The starting design is a 70-residue minibinder that lays its second and third helices against a prenyltransferase from Bifidobacterium pseudolongum, with its N-terminal loop alongside. All structures and binding effects described here are computed, not measured.

Target sequence: MRESAARFIEQHARPLELAQYRVFFAEDDPNEVVEALLPFQNADGGFGHALEPDNWNPDSTPITTNDALLRLYDAGALDLNSDTAKRIAQYLLSGAEFDPHAMRWRFAVSGNIDHPHAIWWERHGDGIFGWNPTVSLAAFLVCMHAEGPWETLLAEAFDALEQSGASSGDELTCFMFA

Starting binder: MNRELFEDPDPTVEEVVEKLEEHLEENGPLPPDVAFAIFIKIISFFRRKNGSISEDDVEKLLEVVVRLAR

Predicted starting complex, target first:
């Protein structure tokens, strides 16, 4: 990595992205990513607080929580025995933003309207857009050995992928995590 | 983050660079912390997809992202 690029990153990145950059390119401690994520985790175990910088909803959402899981995974810092992982599982199992008829977590949640956000975070209809983030959250719950329909749901998702392919790179990312 | 970057499930680094350049041209620069968050997301995507990302591709992406951040 060029010296001037490294200085730019250090001067302008959020602590979180700086920690990720250093783990990816400078052999830094993966635990720095865990520490940098903690301010975004709520008491219910989910993530919010502009973890995605274009959505300032402080309340936990499934998509923001999935983003945190992916960042932990990418850094090699996702420890399934950790307090962080257990708290994420508690949030996901709480039923928050899960539609039991559709068997999906919502991509866009109604609470986003009350906070600064990009237009596509606004809920229209049920807020469900395919398998993002449902497949990766279900896969995580399977790995955590959580009680529920998660293995069946995961199998359904991969059957759909096989038949139709992923509808976006974000959806493909969820399947790759799974 | 800009969802249109990943509308194609199988983009190349060059296609992503082109989309970032289009965004800069149409919308102007982004706050630096937002631009760098986008950079990390793109790096993470290609690392997952391909197992790694080349130094050349990282440099191409970073050059565009620095311009986005200005």
């Amino acid at each position: 990595m060029r010296e001037s690029a490294a200085r730019f990153i250090e001067q302008h990145a959020r602590p979180l992205e700086l920690a990720q950059y250093r783990v990816f390119f400078a052999e830094d401690d993966p635990n720095e990513v865990v520490e940098a994520l903690l301010p975004f985790q709520n008491a219910d175990g989910g993530f919010g607080h502009a973890l995605e910088p274009d959505n300032w909803n402080p309340d936990s959402t499934p998509i923001t929580t999935n983003d945190a899981l992916l960042r932990l995974y990418d850094a090699g810092a996702l420890d399934l025995n950790s307090d962080t992982a257990k708290r994420i599982a508690q949030y996901l199992l709480s039923g928050a933003e899960f539609d039991p008829h559709a068997m999906r977590w919502r991509f866009a949640v109604s609470g986003n309207i009350d906070h600064p956000h990009a237009i596509w975070w606004e809920r229209h209809g049920d807020g469900i857009f395919g398998w993002n983030p449902t497949v990766s959250l279900a896969a995580f719950l399977v790995c955590m050995h959580a009680e529920g329909p998660w293995e069946t749901l995961l199998a359904e998702a991969f059957d759909a992928l096989e038949q139709s392919g992923a509808s976006s790179g974000d959806e493909l990312t969820c399947f790759m995590f799974a | 983050m800009n969802r249109e970057l990943f509308e194609d499930p199988d983009p190349t680094v060059e296609e992503v660079v082109e989309k970032l350049e289009e965004h800069l041209e149409e919308n102007g620069p982004l706050p630096p912390d937002v631009a760098f968050a986008i950079f990390i997301k793109i790096i993470s995507f290609f690392r997952r997809k391909n197992g790694s990302i080349s130094e050349d591709d990282v440099e191409k992406l970073l050059e565009v992202v620095v311009r986005l951040a200005r």

On helix 2, binder Phe36, Phe39, Ile40 and Ile43 cover a largely hydrophobic target surface that includes Ile9, Tyr21, Phe24 and Phe25. Binder Lys41, Arg48 and Glu59 form salt bridges with target Asp170, Asp74 and Arg2, respectively. Each variant is made from the template, the best design so far, which is initially this one.

The I40E/F45H/R47E variant is predicted to be a much weaker binder than the template. It cannot be placed reliably on the target. In the template, binder Ile40 lies against target Glu17, Gln20 and Tyr21, while Phe45 and Arg47 meet target Gly169 and Phe24. A carboxylate beside target Glu17 is one plausible cost.

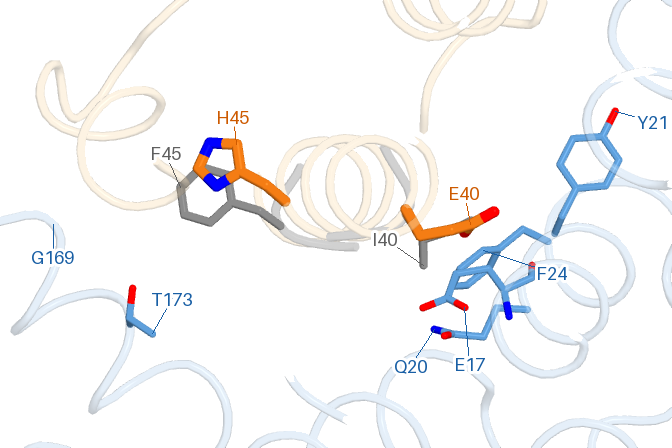
I40E and F45H near target Glu17, Tyr21 and Gly169, with old side chains gray, new ones orange and target residues blue. These views use one predicted model apiece and draw its polar contacts as dashes; the description keeps to bonds found in a majority of the models.

Incorporating I40Y/K41H/L62M is expected to reduce affinity. No dependable pose emerges. Histidine would probably weaken binder Lys41's salt bridge to target Asp170, tyrosine may crowd the site of binder Ile40, and methionine alters helix 3's contact with target Ala5 and Ile9.

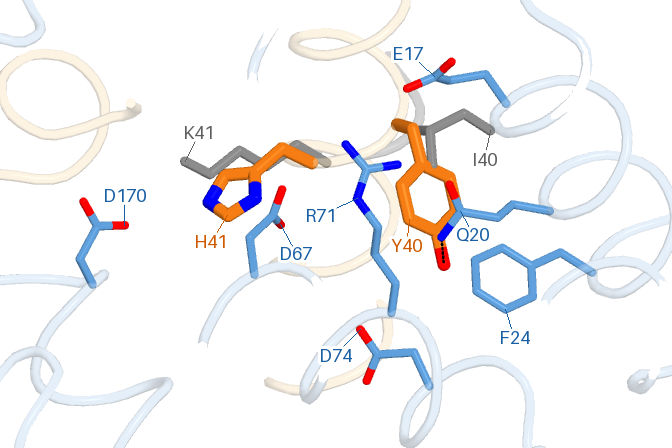
I40Y and K41H near target Glu17, Gln20 and Asp170.

With F6Y/I40H/S44H, the binder's modelled hold on the target loosens. Its placement is again uncertain. In the template, binder Phe6 meets target Gly169 and binder Ser44 hydrogen-bonds to target Asp74. Two polar rings on neighbouring turns of helix 2 may fit poorly.

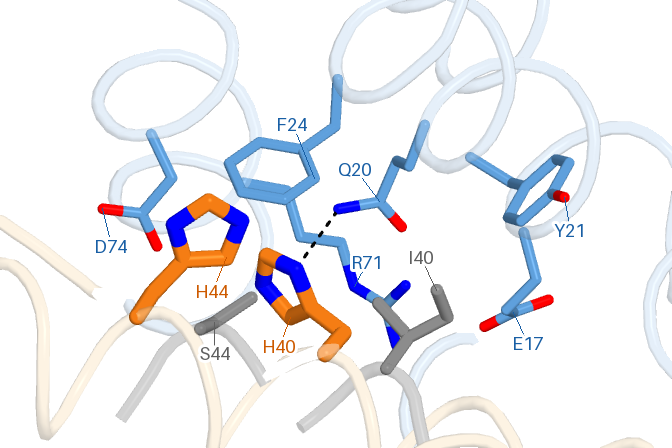
I40H and S44H near target Gln20, Tyr21 and Asp74.

The predicted affinity conferred by N2G/D8N/S44A roughly equals that of the template, which is kept. Both loop positions remain marginal contacts. Binder Ala44 exchanges the hydrogen bond to target Asp74 for contact with target Phe24, suggesting that this bond is replaceable.

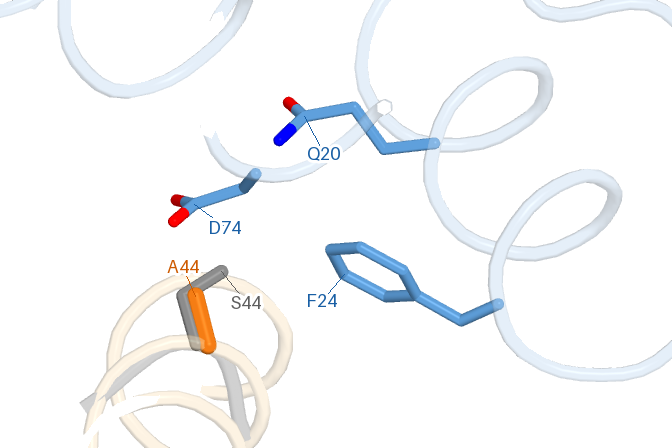
S44A near target Gln20, Phe24 and Asp74.

Relative to the template, E7G/V34I/R70Q makes the design a much better predicted binder, and it becomes the new template. On helix 2, binder Ile34 rests against target Pro53, which the shorter valine only grazes. Binder Gly7 stays at the edge of target Ser167 and Ser168, position 70 has no lasting contact before or after, and binder Ser44 loses its hydrogen bond. Better hydrophobic packing or a freer loop could be responsible, but no mutation is tested alone.

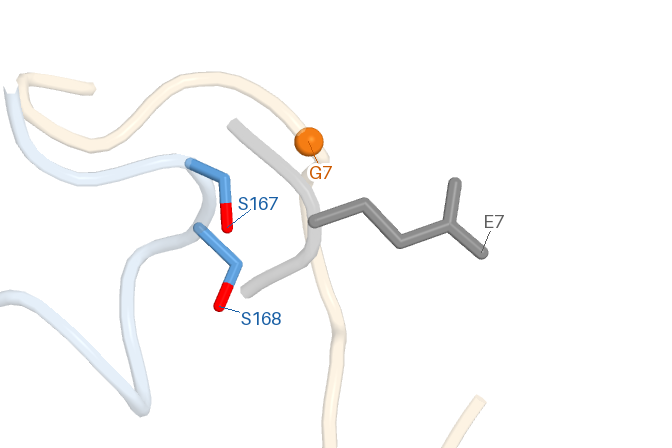
E7G near target Ser167 and Ser168.

Per the model, M1Y/R3K/F6W probably lowers affinity for the target. These loop residues make only glancing contacts, and binder positions 1 and 3 now lose theirs with target Trp120. The new aromatic rings find no firm seat, and binder Pro9 leaves target Leu172.

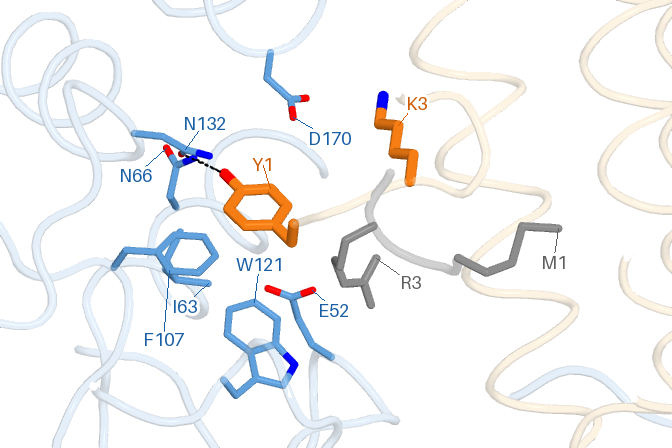
M1Y and R3K near target Phe107, Trp121 and Asp170, with the old binder laid onto the new pose.

The N2L/G7E/D33E variant is computed to bind much more weakly than the template. Binder Glu33 reaches target Arg14, but neighbouring Pro32 loses target His12, and binder Leu2 and Glu7 only brush the surface. Reversing E7G may matter, though the contacts do not explain so large a drop.

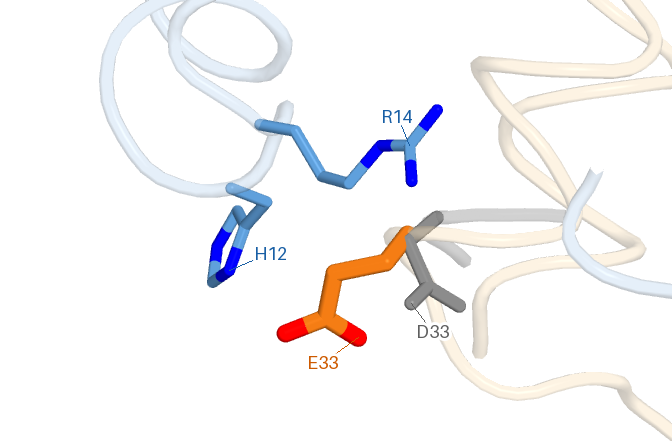
D33E near target His12 and Arg14.

Incorporating P9E/F36Y/S44F is predicted to reduce affinity sharply. The binder shifts: its Tyr36 keeps target Ile9 but trades Ala13, Glu17 and Tyr21 for Phe8 and His12. Binder Phe44 spreads over target Gln20, Phe24 and Asp74, and position 9 moves from target Leu172 to Ala166. Added bulk may push helix 2 out of its seat.

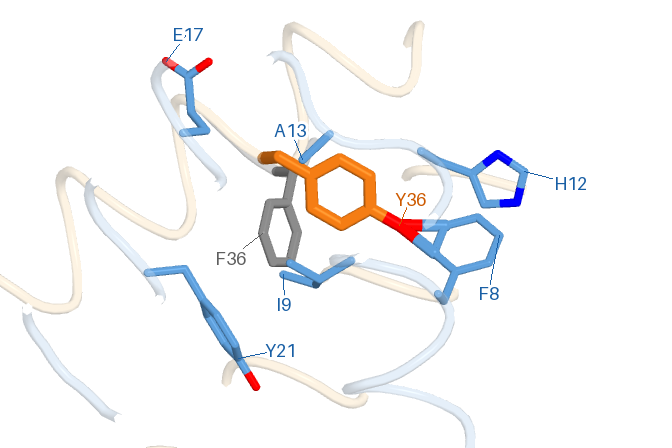
F36Y near target Phe8, Ile9, His12 and Ala13.

With N2L/I34Q/S44T, the computed hold on the target loosens greatly. Binder Gln34 still meets target Pro53, but a polar amide probably suits that ring less than isoleucine does. Binder Thr44 gains target Phe24 as binder Ile43 loses it, hinting at crowding, while binder Leu2 stays peripheral.

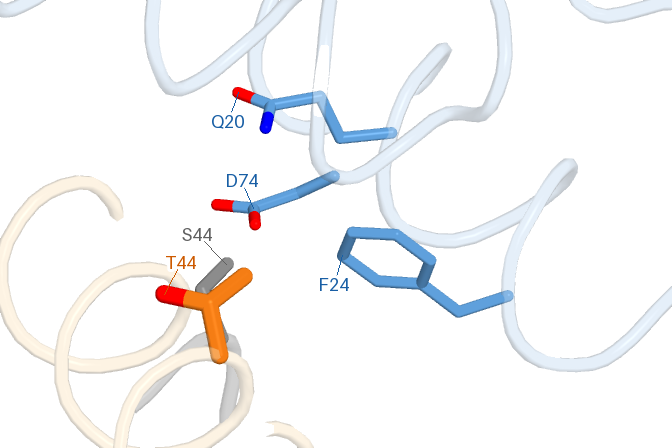
S44T near target Gln20, Phe24 and Asp74.

The modelled affinity conferred by F36Y/F45I/L62F trails that of the template. The binder shifts here too, and its Tyr36 loses target Ala13, Glu17 and Tyr21. Binder Ile45 lacks phenylalanine's contact with target Leu172. On helix 3, Phe62 reaches target Phe8, possibly displacing binder Val66, which loses that contact.

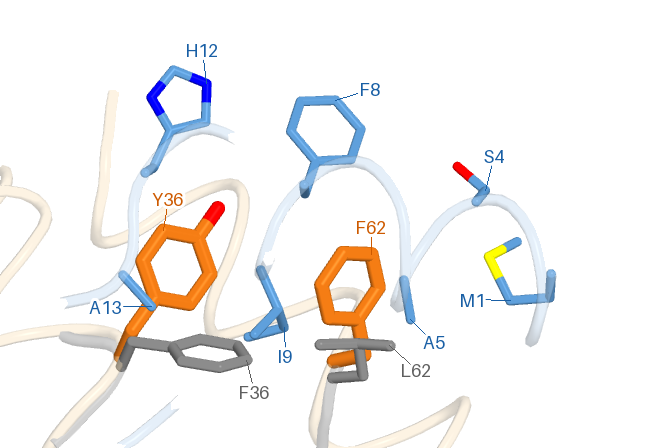
F36Y and L62F near target Ala5, Phe8, Ile9 and His12.

Relative to the template, N2W/K49L/Q70L is expected to make a much poorer binder. Binder Trp2 gains a hydrogen bond to target Asp170, Leu49 keeps lysine's contact with target Met176, and binder position 70 remains free. These contacts leave the loss unexplained, although all three mutations replace polar residues with hydrophobic ones.

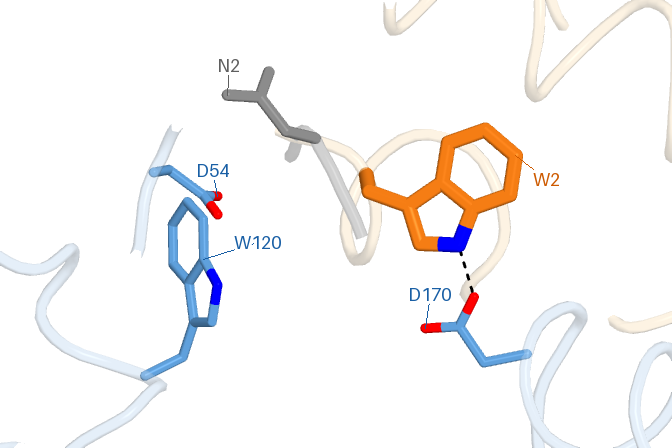
N2W near target Asp54, Trp120 and Asp170.

Per the model, R3E/D8E/P9E probably lowers affinity. Binder Glu3 puts a negative charge near target Asp170, where repulsion is likely. Binder Glu8 loses a faint contact with target Gly169, and Glu9 only skims target Leu172, against which the proline rests.

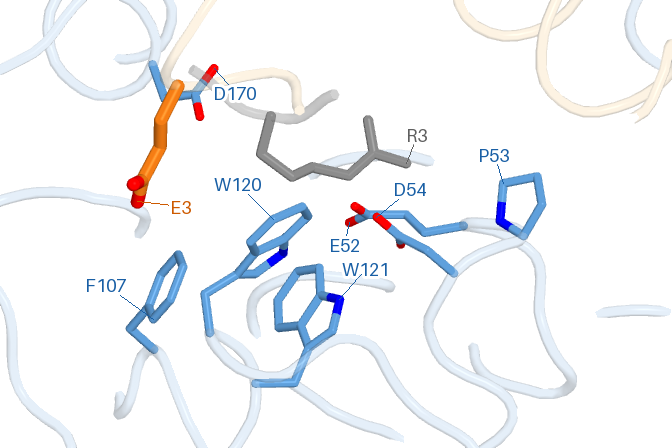
R3E near target Asp54, Trp120 and Asp170.

The F36Q/S44I/F45I variant is a much weaker predicted binder than the template. Its position on the target is unresolved. It removes the binder rings that cover target Ile9, Ala13 and Leu172 and puts a branched hydrophobe at the site facing target Asp74, any of which could hurt.

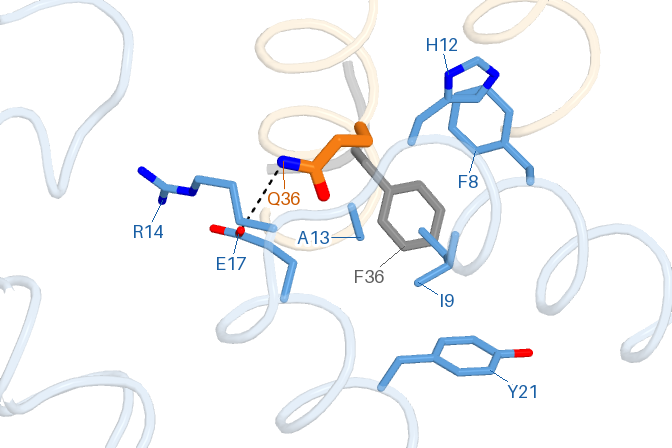
F36Q near target Ile9, Ala13, Glu17 and Tyr21.

Incorporating R3P/S44G/E59D is predicted to boost affinity, and this variant becomes the template. Binder Pro3 nestles against target Phe107 and Trp120, where arginine makes only passing contact with Trp120 and Asp170. Binder Met1 gains backbone hydrogen bonds to target Asp54 and Trp120, so the rigid proline may help settle the loop. Binder Gly44 eases away from target Asp74, and Asp59 preserves the salt bridge to target Arg2. Some packing is lost, including binder Ile40's with target Tyr21, and the mutations' shares cannot be separated.

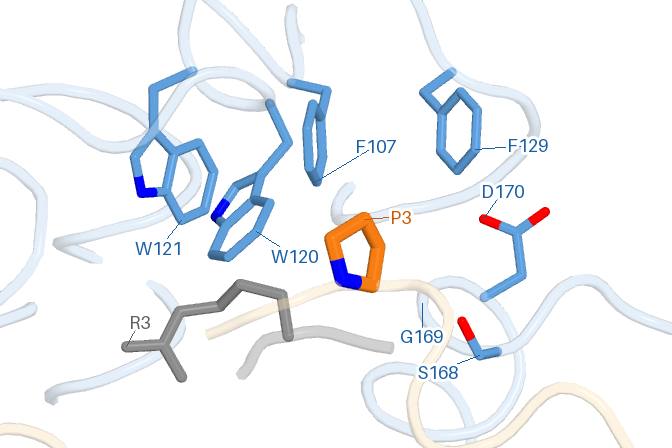
R3P near target Phe107, Trp120 and Asp170.

With M1E/F36Y/R47V, the binder's predicted hold loosens greatly. No reliable pose is found. In the template, binder Met1 makes backbone hydrogen bonds to target Glu52, Asp54 and Trp120, an acidic setting that may repel glutamate. Binder Tyr36 adds a hydroxyl to a mostly nonpolar site, and Val47 may be too short to reach target Phe24.

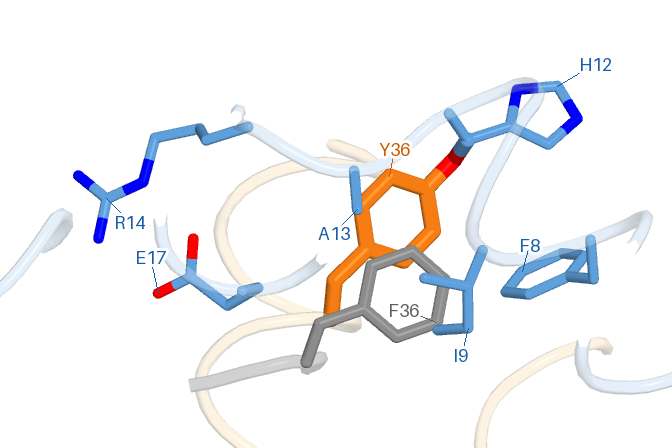
F36Y near target Phe8, Ile9, Ala13 and Glu17.

The computed affinity conferred by E4L/E55R/D59P trails that of the template. Binder position 4 stays off the interface, but both helix 3 salt bridges to target Arg2 disappear, a likely cause. Proline may also distort that helix.

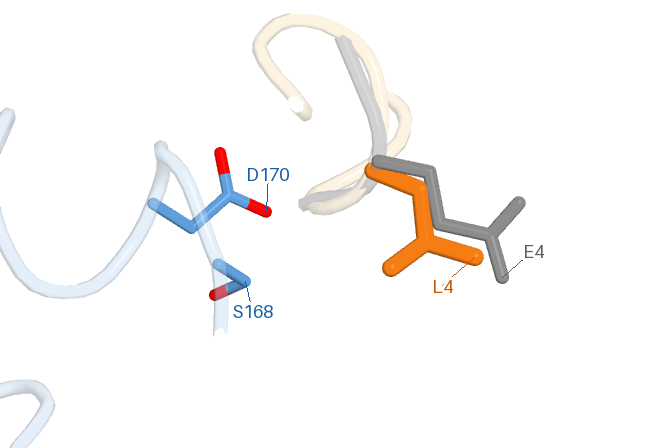
E4L with target Ser168 and Asp170.

Relative to the template, N2D/A37F/E55L gives a roughly equivalent predicted binder and is not carried forward. Binder Asp2 keeps contact with target Trp120, and binder Phe37 extends beyond target Pro53 to Glu52 and Arg71. Binder Leu55 touches target Arg2 but cannot form a salt bridge, so gains and losses may cancel.

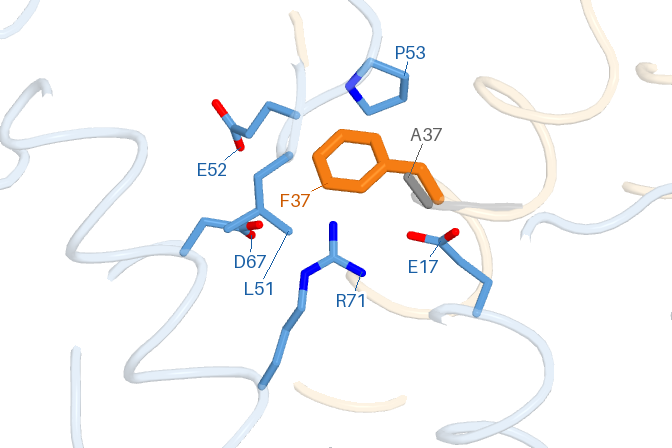
A37F near target Glu52, Pro53 and Arg71.

The best design carries R3P, E7G, V34I, S44G, E59D and R70Q. It is predicted to bind much better than the start, with a confidently modelled interface.

Final binder: MNPELFGDPDPTVEEVVEKLEEHLEENGPLPPDIAFAIFIKIIGFFRRKNGSISEDDVDKLLEVVVRLAQ

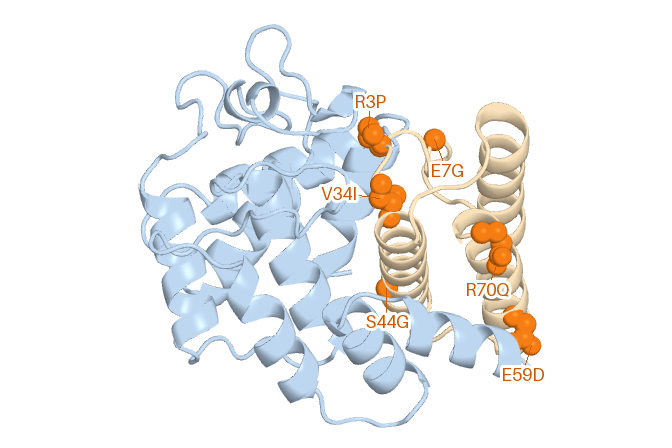
The final complex, with the target pale blue, the binder pale orange and side chains that differ from the start as orange spheres.

The predictions favor a hydrophobic face on helix 2: binder Phe36 against target Phe8, Ile9 and Ala13, binder Phe39, Ile40 and Ile43 over target Tyr21, Phe24 and Phe25, Ile34 on target Pro53, and Phe45 on target Leu172. Binder Leu62 and Val66 extend this face over target Ala5 and Phe8. Complementary charges surround it, with binder Lys41 pairing with target Glu52 and Asp67, Arg48 with target Asp74, and acids at binder 55 and 59 with target Arg2. The favored binder also has a small residue at 44, glycine at 7, and proline at 3 against target Phe107 and Trp120.

The predictions disfavor tyrosine or glutamine at binder 36, polar or charged replacements at 40, anything larger than serine at 44, and glutamate at 1 or 3 near the target's acids. Because every variant combines mutations, each of these preferences is an inference.